# Nanobody contacts on a Saccharospirillum DUF3047 protein

The target is a DUF3047 domain-containing protein from Saccharospirillum. Its site comprises a hydrophobic loop, a sheet face with charged and nonpolar side chains, and an N-terminal strand.

Target sequence: MKLLTRQRVYIENERHCVTTQRMATRTCINTTLLLILAGLGSTNANTLPLDRIDNWRTHRFVGESTFSWRPEEQTLCMESNGTASARIWEADEPWRLTDTLSWQWQPTRVISEVDQRSREGDDFPGRVYVAVQHPIFFWRSRVLAYVHASDMAVNEHWPNPFTDQFHMWVVSTGDDMSWRSIERSIADDWETAFGDRPERFHAIGLMADSDNSGQSTRLCLRDLSVADTQ

Starting binder, a 116-residue nanobody: QLQLVESGGGLVQAGGSLRLSCTASGSTGNMGWFRQGPGKEREFVAVILPDGVTAYYVDSVKGRFTISRDNAKNTLYLQMNSLKSEDTAVYYCAAKELNSVLDHYWGKGTRVTVSS

Predicted starting complex, target first:
């Protein structure tokens, strides 16, 4: 596994590694890889800690859905059985709205036979959502939710049937159990959904729900990360 | 989990005053008062920021109601003066959890009845 190159992550701390081997390929002059290595850290500085899902804040709507980390596969599996709940990672420093959100997921049990735009069918085996906090009127914060839908086209989007402060966006569809890779420009999607471009977003949530239909769902997720697009 | 407990509601004659209190079980971000009159939906009344100074009000209460907070006691207040019959409602305290984007909590409410 190779370290990911972070844009300028170690510019402040790079005094010792800037000139290192950024390009050690064919000539010995090239340097840094990156390094830092050094700290070698490993690998995914921008990756959210799915392995610590139990430390994420829990938001329960109906009962509690199951969020299980699987160390050997490095995946988080979400299940609902007539339940609805979310796990939320709140940023210490807010991300920029222009950052890119990416992940992979594998639906293994999906919702069937309901209109997922409706109140009665507002159930999804997985939602990855981003939230923007209202600085004053805290009950008016807004959420853009990326979902796996059963029967809709990718890029269909609509205001949530319970509140227009939430906006739904289909990023994968169908009942094929293959892994899908998702990469979203949050700023562009947000502007399409809400008509504005706040400078930052403050939280990422993972949700699984089937409380409206009473069905059971399962979806596994990995490699959730936020990347600087500069 | 943050808990909010309101007190100070009661029966008062029009033109009178009441002071509502809301004690939080821990530190909070922005705090506010809402109310629900008979047959009406819950409506915003006032909100105050953690600085204890910056506040916003619905127009119908401006000049009559004052929101304030004591951060050392984790307590929110609403001083209600020049009360009118249309101020009759159950008053709810709400607070944003400190350092949370989505989490906020509601109290169970305290009833205010303004008689003519």
């Amino acid at each position: 596994m190779k370290l990911l190159t972070r844009q300028r992550v170690y510019i402040e701390n790079e005094r010792h590694c800037v000139t290192t081997q950024r390009m050690a390929t064919r000539t010995c002059i090239n340097t840094t890889l990156l390094l830092i290595l050094a700290g070698l850290g490993s690998t995914n500085a921008n990756t959210l800690p799915l392995d610590r899902i139990d430390n994420w804040r829990t938001h329960r709507f109906v009962g509690e859905s199951t969020f299980s980390w699987r160390p050997e596969e490095q995946t988080l599996c979400m299940e609902s059985n007539g339940t609805a709940s979310a796990r939320i990672w709140e940023a210490d420093e807010p991300w920029r709205l222009t950052d890119t959100l990416s992940w992979q997921w594998q639906p293994t049990r999906v919702i069937s036979e309901v209109d997922q735009r409706s109140r009665e069918g507002d159930d999804f085996p997985g939602r990855v959502y981003v939230a923007v906090q209202h600085p004053i009127f805290f009950w008016r914060s807004r959420v853009l939710a990326y979902v796996h839908a059963s029967d809709m086209a990718v890029n269909e989007h609509w205001p949530n049937p319970f509140t227009d402060q939430f906006h739904m966006w289909v990023v994968s569809t169908g009942d094929d159990m293959s892994w899908r890779s998702i990469e979203r420009s949050i700023a562009d999607d947000w502007e399409t959904a809400f008509g504005d471009r706040p400078e930052r977003f403050h939280a990422i949530g993972l949700m699984a729900d089937s409380d409206n239909s009473g069905q059971s769902t399962r979806l596994c997720l990995r490699d959730l990360s936020v990347a600087d697009t500069q | 989990q943050l808990q909010l407990v309101e007190s100070g509601g009661g029966l008062v004659q029009a033109g009178g005053s009441l002071r509502l209190s809301c004690t939080a079980s821990g530190s909070t971000g922005n705090m506010g008062w809402f109310r629900q009159g008979p047959g009406k939906e819950r409506e915003f009344v006032a909100v105050i920021l953690p600085d204890g100074v910056t506040a916003y009000y619905v127009d119908s209460v401006k000049g009559r109601f004052t929101i304030s907070r004591d951060n050392a006691k984790n307590t929110l207040y609403l001083q209600m003066n020049s009360l009118k019959s249309e101020d009759t409602a159950v008053y709810y305290c709400a607070a944003k959890e400190l350092n949370s984007v989505l989490d906020h909590y509601w109290g169970k409410g305290t009833r205010v009845t303004v008689s003519s």

Numbering is sequential along each chain and follows no antibody scheme. All structures and effects on binding described here are computed, not measured. Each design is built from and compared with the reference, the best design so far.

## The hydrophobic loop and the sheet face

Versus the starting reference, the N30F/E97F design is probably a much weaker binder. Binder N30 hydrogen-bonds to the backbone of target P135 and I136 and rests against F138, while binder E97 only grazes target R57. The new design cannot be placed reliably. Phenylalanine's side chain cannot make those hydrogen bonds, which may contribute.

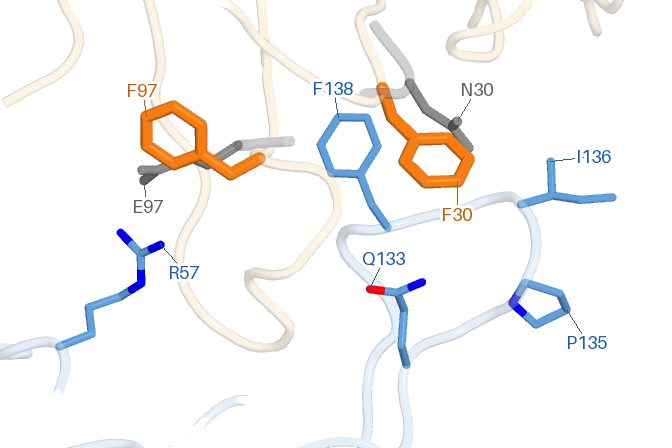
N30F/E97F near target R57, P135, I136 and F138, with old side chains gray, new ones orange and target residues blue. The close-ups each come from a single predicted structure, whose polar contacts are dashed; the text goes by what most predictions agree on, which may be fewer bonds.

The K96F/D103Y design is predicted to bind far worse. In the reference, binder K96 lies against target Q133 and F138, and binder D103 forms a salt bridge with target R57 and a hydrogen bond to H59. No dependable pose emerges, perhaps because the aromatic rings need more room.

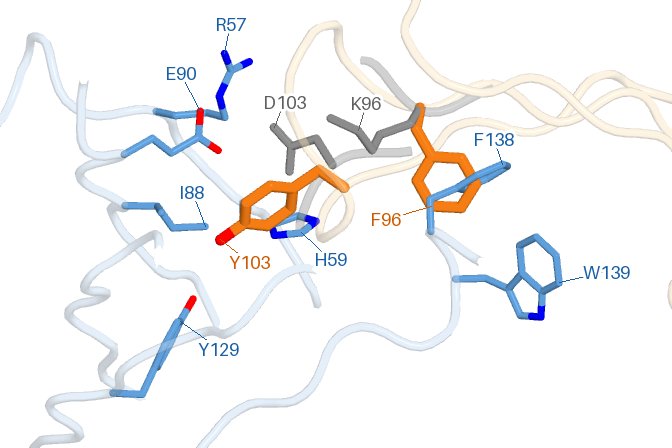
K96F/D103Y laid onto the reference pose, near target R57, H59, E90 and F138.

Y56A/D103N presumably makes the binder superior to the reference. The pose shifts, and binder A56 meets target I11 and F137 where tyrosine met I136. Binder N103 gives up the salt bridge to target R57 but keeps the H59 hydrogen bond, and its neutral amide may relieve repulsion from target E90. Binder E43 gains a hydrogen bond to target Q7, and binder V47 reaches target F138 and W139. Either change could be responsible, and both carry forward.

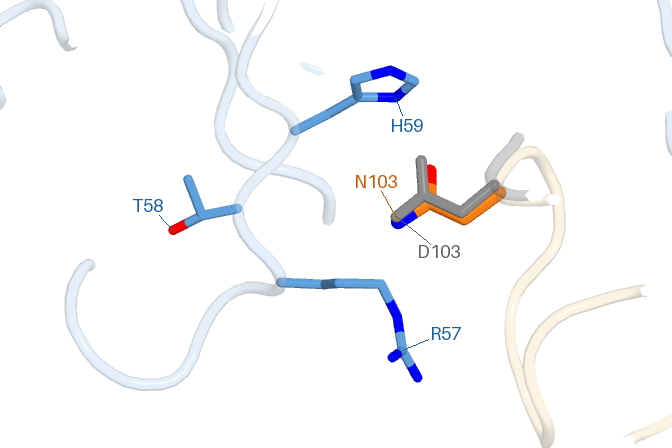
D103N beside target R57, T58 and H59, with the old binder laid onto the new pose.

If A56Y/V101I/L102I is introduced, the predicted verdict for binding is impairment. Binder Y56 returns to target I136, the pose shifts, and the hydrogen bond to target Q7 disappears. Binder I101 keeps its backbone hydrogen bond to target E90 but loses packing with E90 and A203, while binder I102 trades target Y129 and V143 for I88. The restored ring or the reshaped aliphatic side chains may fit less well. The reference stays.

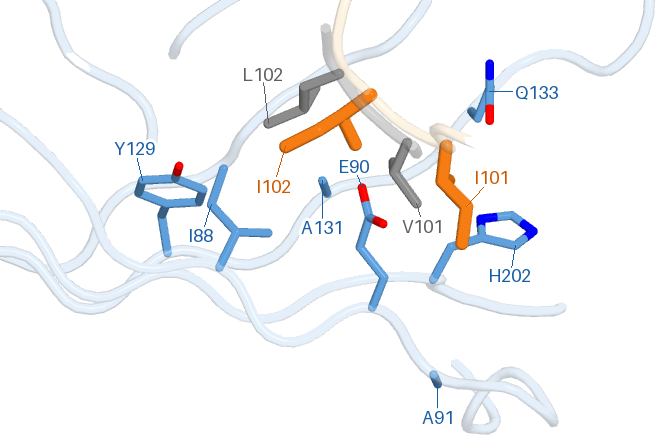
V101I/L102I among target I88, E90, Y129, A131, Q133 and H202.

There is reason to expect that K96N/H104Y makes binding stronger. Before and after, both binder positions touch target F138, and position 104 also touches target W139. Elsewhere, binder T54 gains contact with target N13, and binder S100 a backbone hydrogen bond to target Q133. Removing a charge and enlarging a ring plausibly suit this aromatic patch, although their effects cannot be separated. This design becomes the reference.

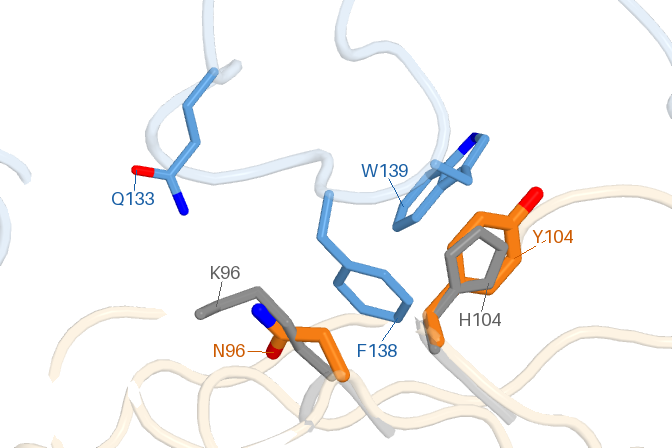
K96N/H104Y beside target Q133, F138 and W139.

G32F/A95L/V101K likely makes the nanobody a far looser binder. Binder G32 and A95 only brush target F138, whereas binder V101 nestles among target E90, Q133, H202 and A203. With no trustworthy pose for the new design, added bulk and a charge in valine's place are only possible causes. None of the changes is kept.

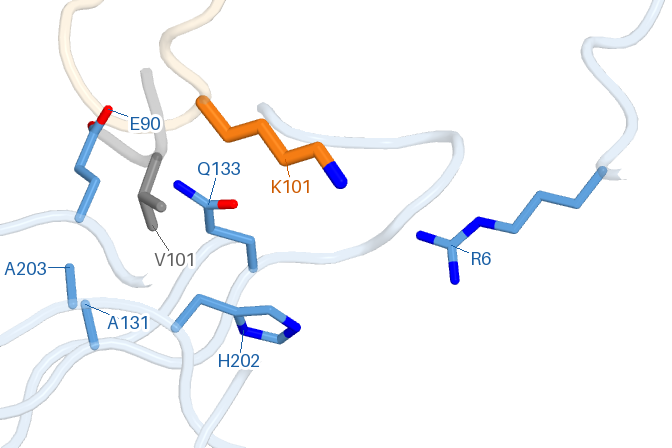
V101K among target E90, Q133, H202 and A203.

## The N-terminal strand and the surroundings of target R57

Against the reference, M31G/A55L is probably much the weaker binder. Binder position 31 stays in marginal contact with target F138, but L55 loses the backbone pairing that A55 has with target E12. Binder T54 and Y57 also part from target N13 and Y10. Leucine may disturb the strand pairing, or glycine may loosen the nanobody's own structure. The reference stands.

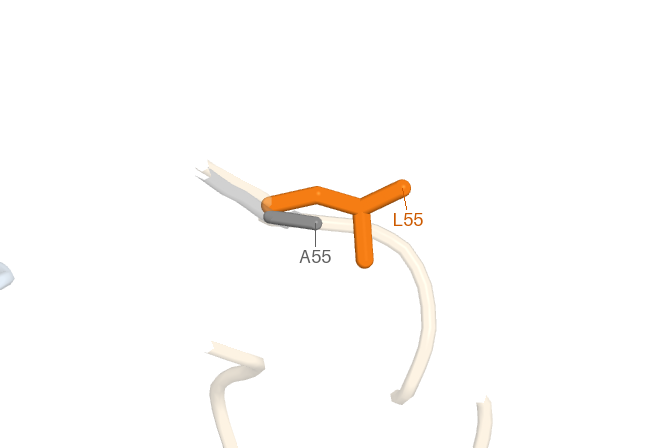
A55L, with the old binder laid onto the new pose and no target residue near enough to draw.

For G32Y/N99R/Y104F, the prediction is much worse binding. In the reference, binder G32 skims target F138, binder N99 skims target R57 and E90, and binder Y104 sits against target F138 and W139. The new complex is too uncertain to interpret, so the contacts do not identify a cause. The changes are dropped.

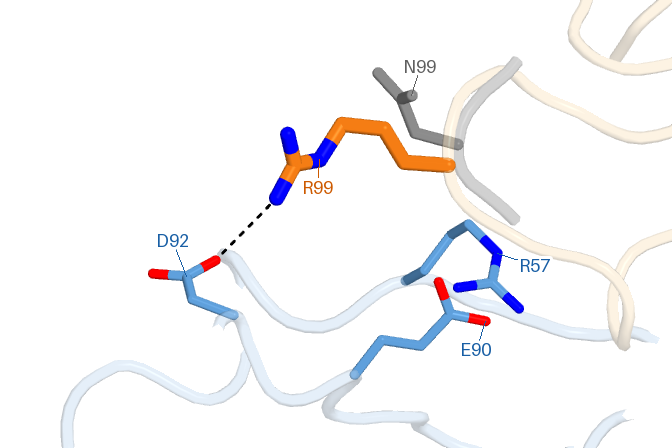
N99R near target R57, E90 and D92.

N30Y/L102R presumably leaves the binder far inferior to the reference. No reliable pose is found. Tyrosine removes the binder amide that bonds to the target loop's backbone, and arginine puts a charge where binder L102 meets target I88, Y129, A131 and V143, a largely nonpolar pocket. Either could be costly, and neither is kept.

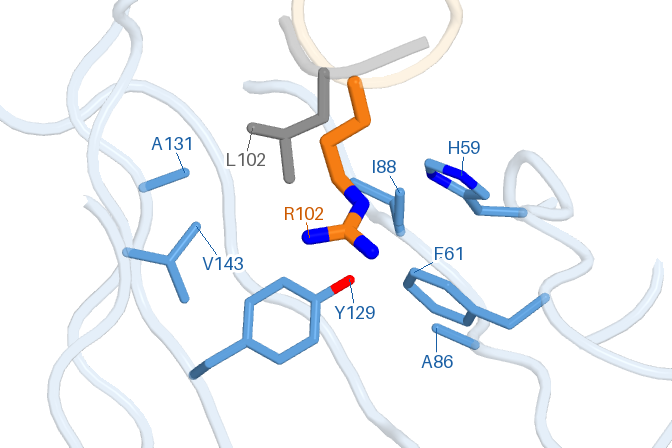
L102R laid onto the reference pose, among target I88, Y129, A131 and V143.

With E97D/L102Y, the computed verdict is a large impairment of binding. The shorter binder D97 loses the salt bridge that E97 makes with target R57 in the current reference, and binder L98 and S100 also let go of that arginine. Binder Y102 reaches target F166 and hydrogen-bonds to Q133 but leaves I88 and Y129. These new contacts apparently do not repay the losses, so the reference is unchanged.

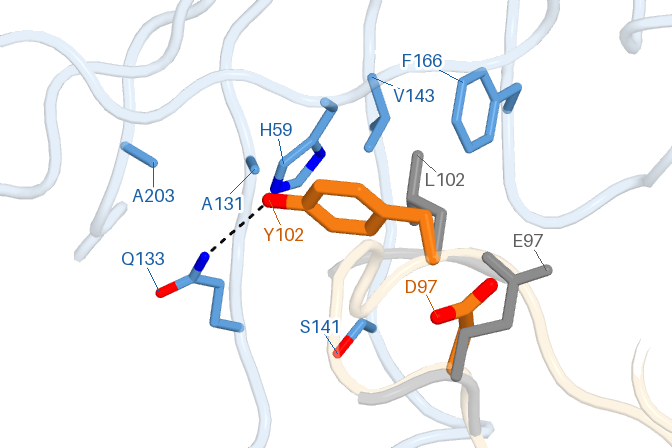
E97D/L102Y with target A131, Q133, V143 and F166, the old binder laid onto the new pose.

## The loops around target N13 and F138

There is reason to expect stronger binding from P50R/V53N/T54S. Binder position 50 has no lasting target contact in either form, and binder N53 touches target N13 more lightly than valine does. The hydrogen bond from binder position 54 moves from the backbone of target N13 to that of R15. Some contacts with target L4 and F137 are lost, so the contacts do not readily explain the gain. All three changes enter the reference.

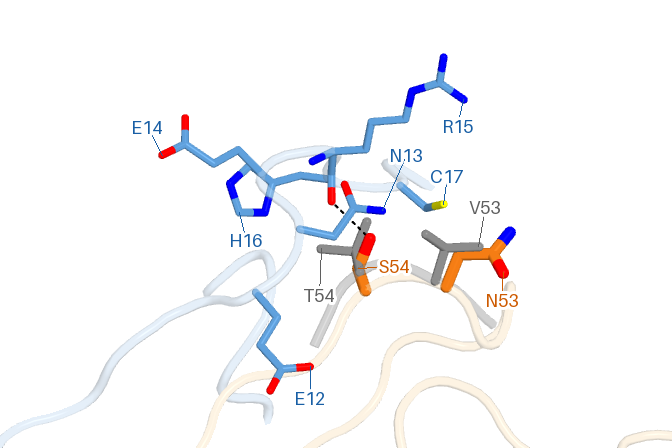
V53N/T54S beside target E12, N13, E14 and R15.

N30V/V47W/A55Q likely gives a much looser binder, and the changes are discarded. The complex cannot be modelled with confidence. Valine lacks the hydrogen-bonding amide of binder N30, and tryptophan may crowd the place where binder V47 meets target F137, F138 and W139. Glutamine might also disturb the pairing of binder position 55 with target E12.

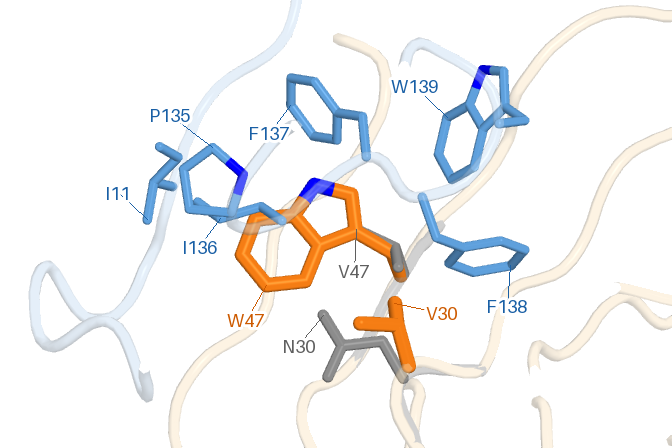
N30V/V47W laid onto the reference pose, beside the target loop from P135 to W139.

Versus the reference, S54W/N99L is probably a far weaker binder. Binder W54 leans on target I11 and I136 but forfeits the hydrogen bond to R15, while binder L99 loses the backbone hydrogen bond that N99 makes to target R57. Contacts with target F138, Q133 and H202 also thin out, suggesting a wider disturbance. Neither change is retained.

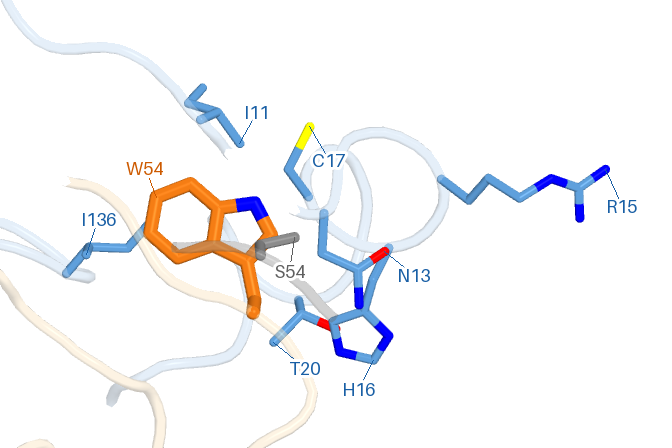
S54W near target I11, N13, R15 and I136.

The D51F/N96F/V101Y design is expected to bind far worse. Binder D51 has no stable target partner, but binder N96 adjoins target F138, and binder V101 fits against target E90, Q133, H202 and A203. Rings may be too large at those two positions, though there is no credible pose to check this against. The reference is retained.

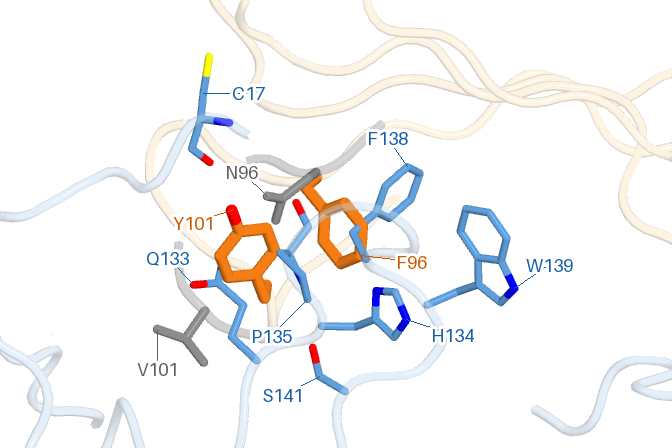
N96F/V101Y laid onto the reference pose, near target Q133, F138 and W139.

## The whole interface

The best design combines Y56A/D103N, K96N/H104Y and P50R/V53N/T54S. It is predicted to bind far better than the start, and its interface is modelled with confidence.

Final sequence: QLQLVESGGGLVQAGGSLRLSCTASGSTGNMGWFRQGPGKEREFVAVILRDGNSAAYVDSVKGRFTISRDNAKNTLYLQMNSLKSEDTAVYYCAANELNSVLNYYWGKGTRVTVSS

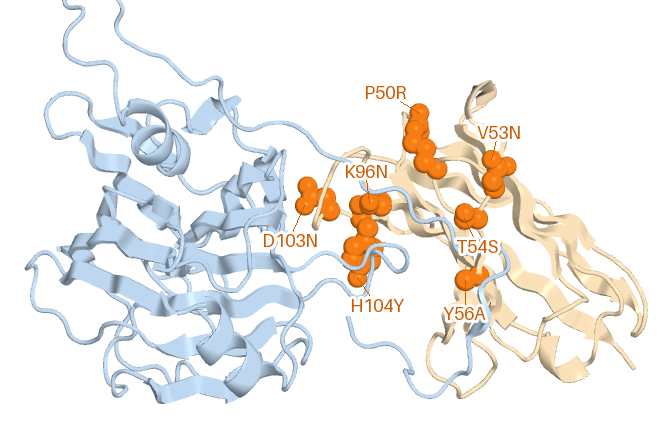
The final complex, with the target pale blue, the binder pale orange and side chains that differ from the start as orange spheres.

Because every design combines changes, preferences at single positions are inferences. At the target's hydrophobic loop, the predictions favor binder N30 for hydrogen bonds to the backbone, nonpolar F34, F44, V47 and L49 for packing, and neutral N96 with aromatic Y104. Along the target's N-terminal segment, they favor small binder residues S54, A55 and A56, with backbone pairing from A55 and Y57.

On the sheet face, the predictions favor aliphatic binder V101 and L102, an E97 long enough to reach target R57, and a neutral binder N103 bonding to target H59. They disfavor designs that replace binder N30, add bulk at binder positions 32, 47 or 54 to 56, put a ring at 96, or exchange V101 and L102 for charged, aromatic or differently branched side chains.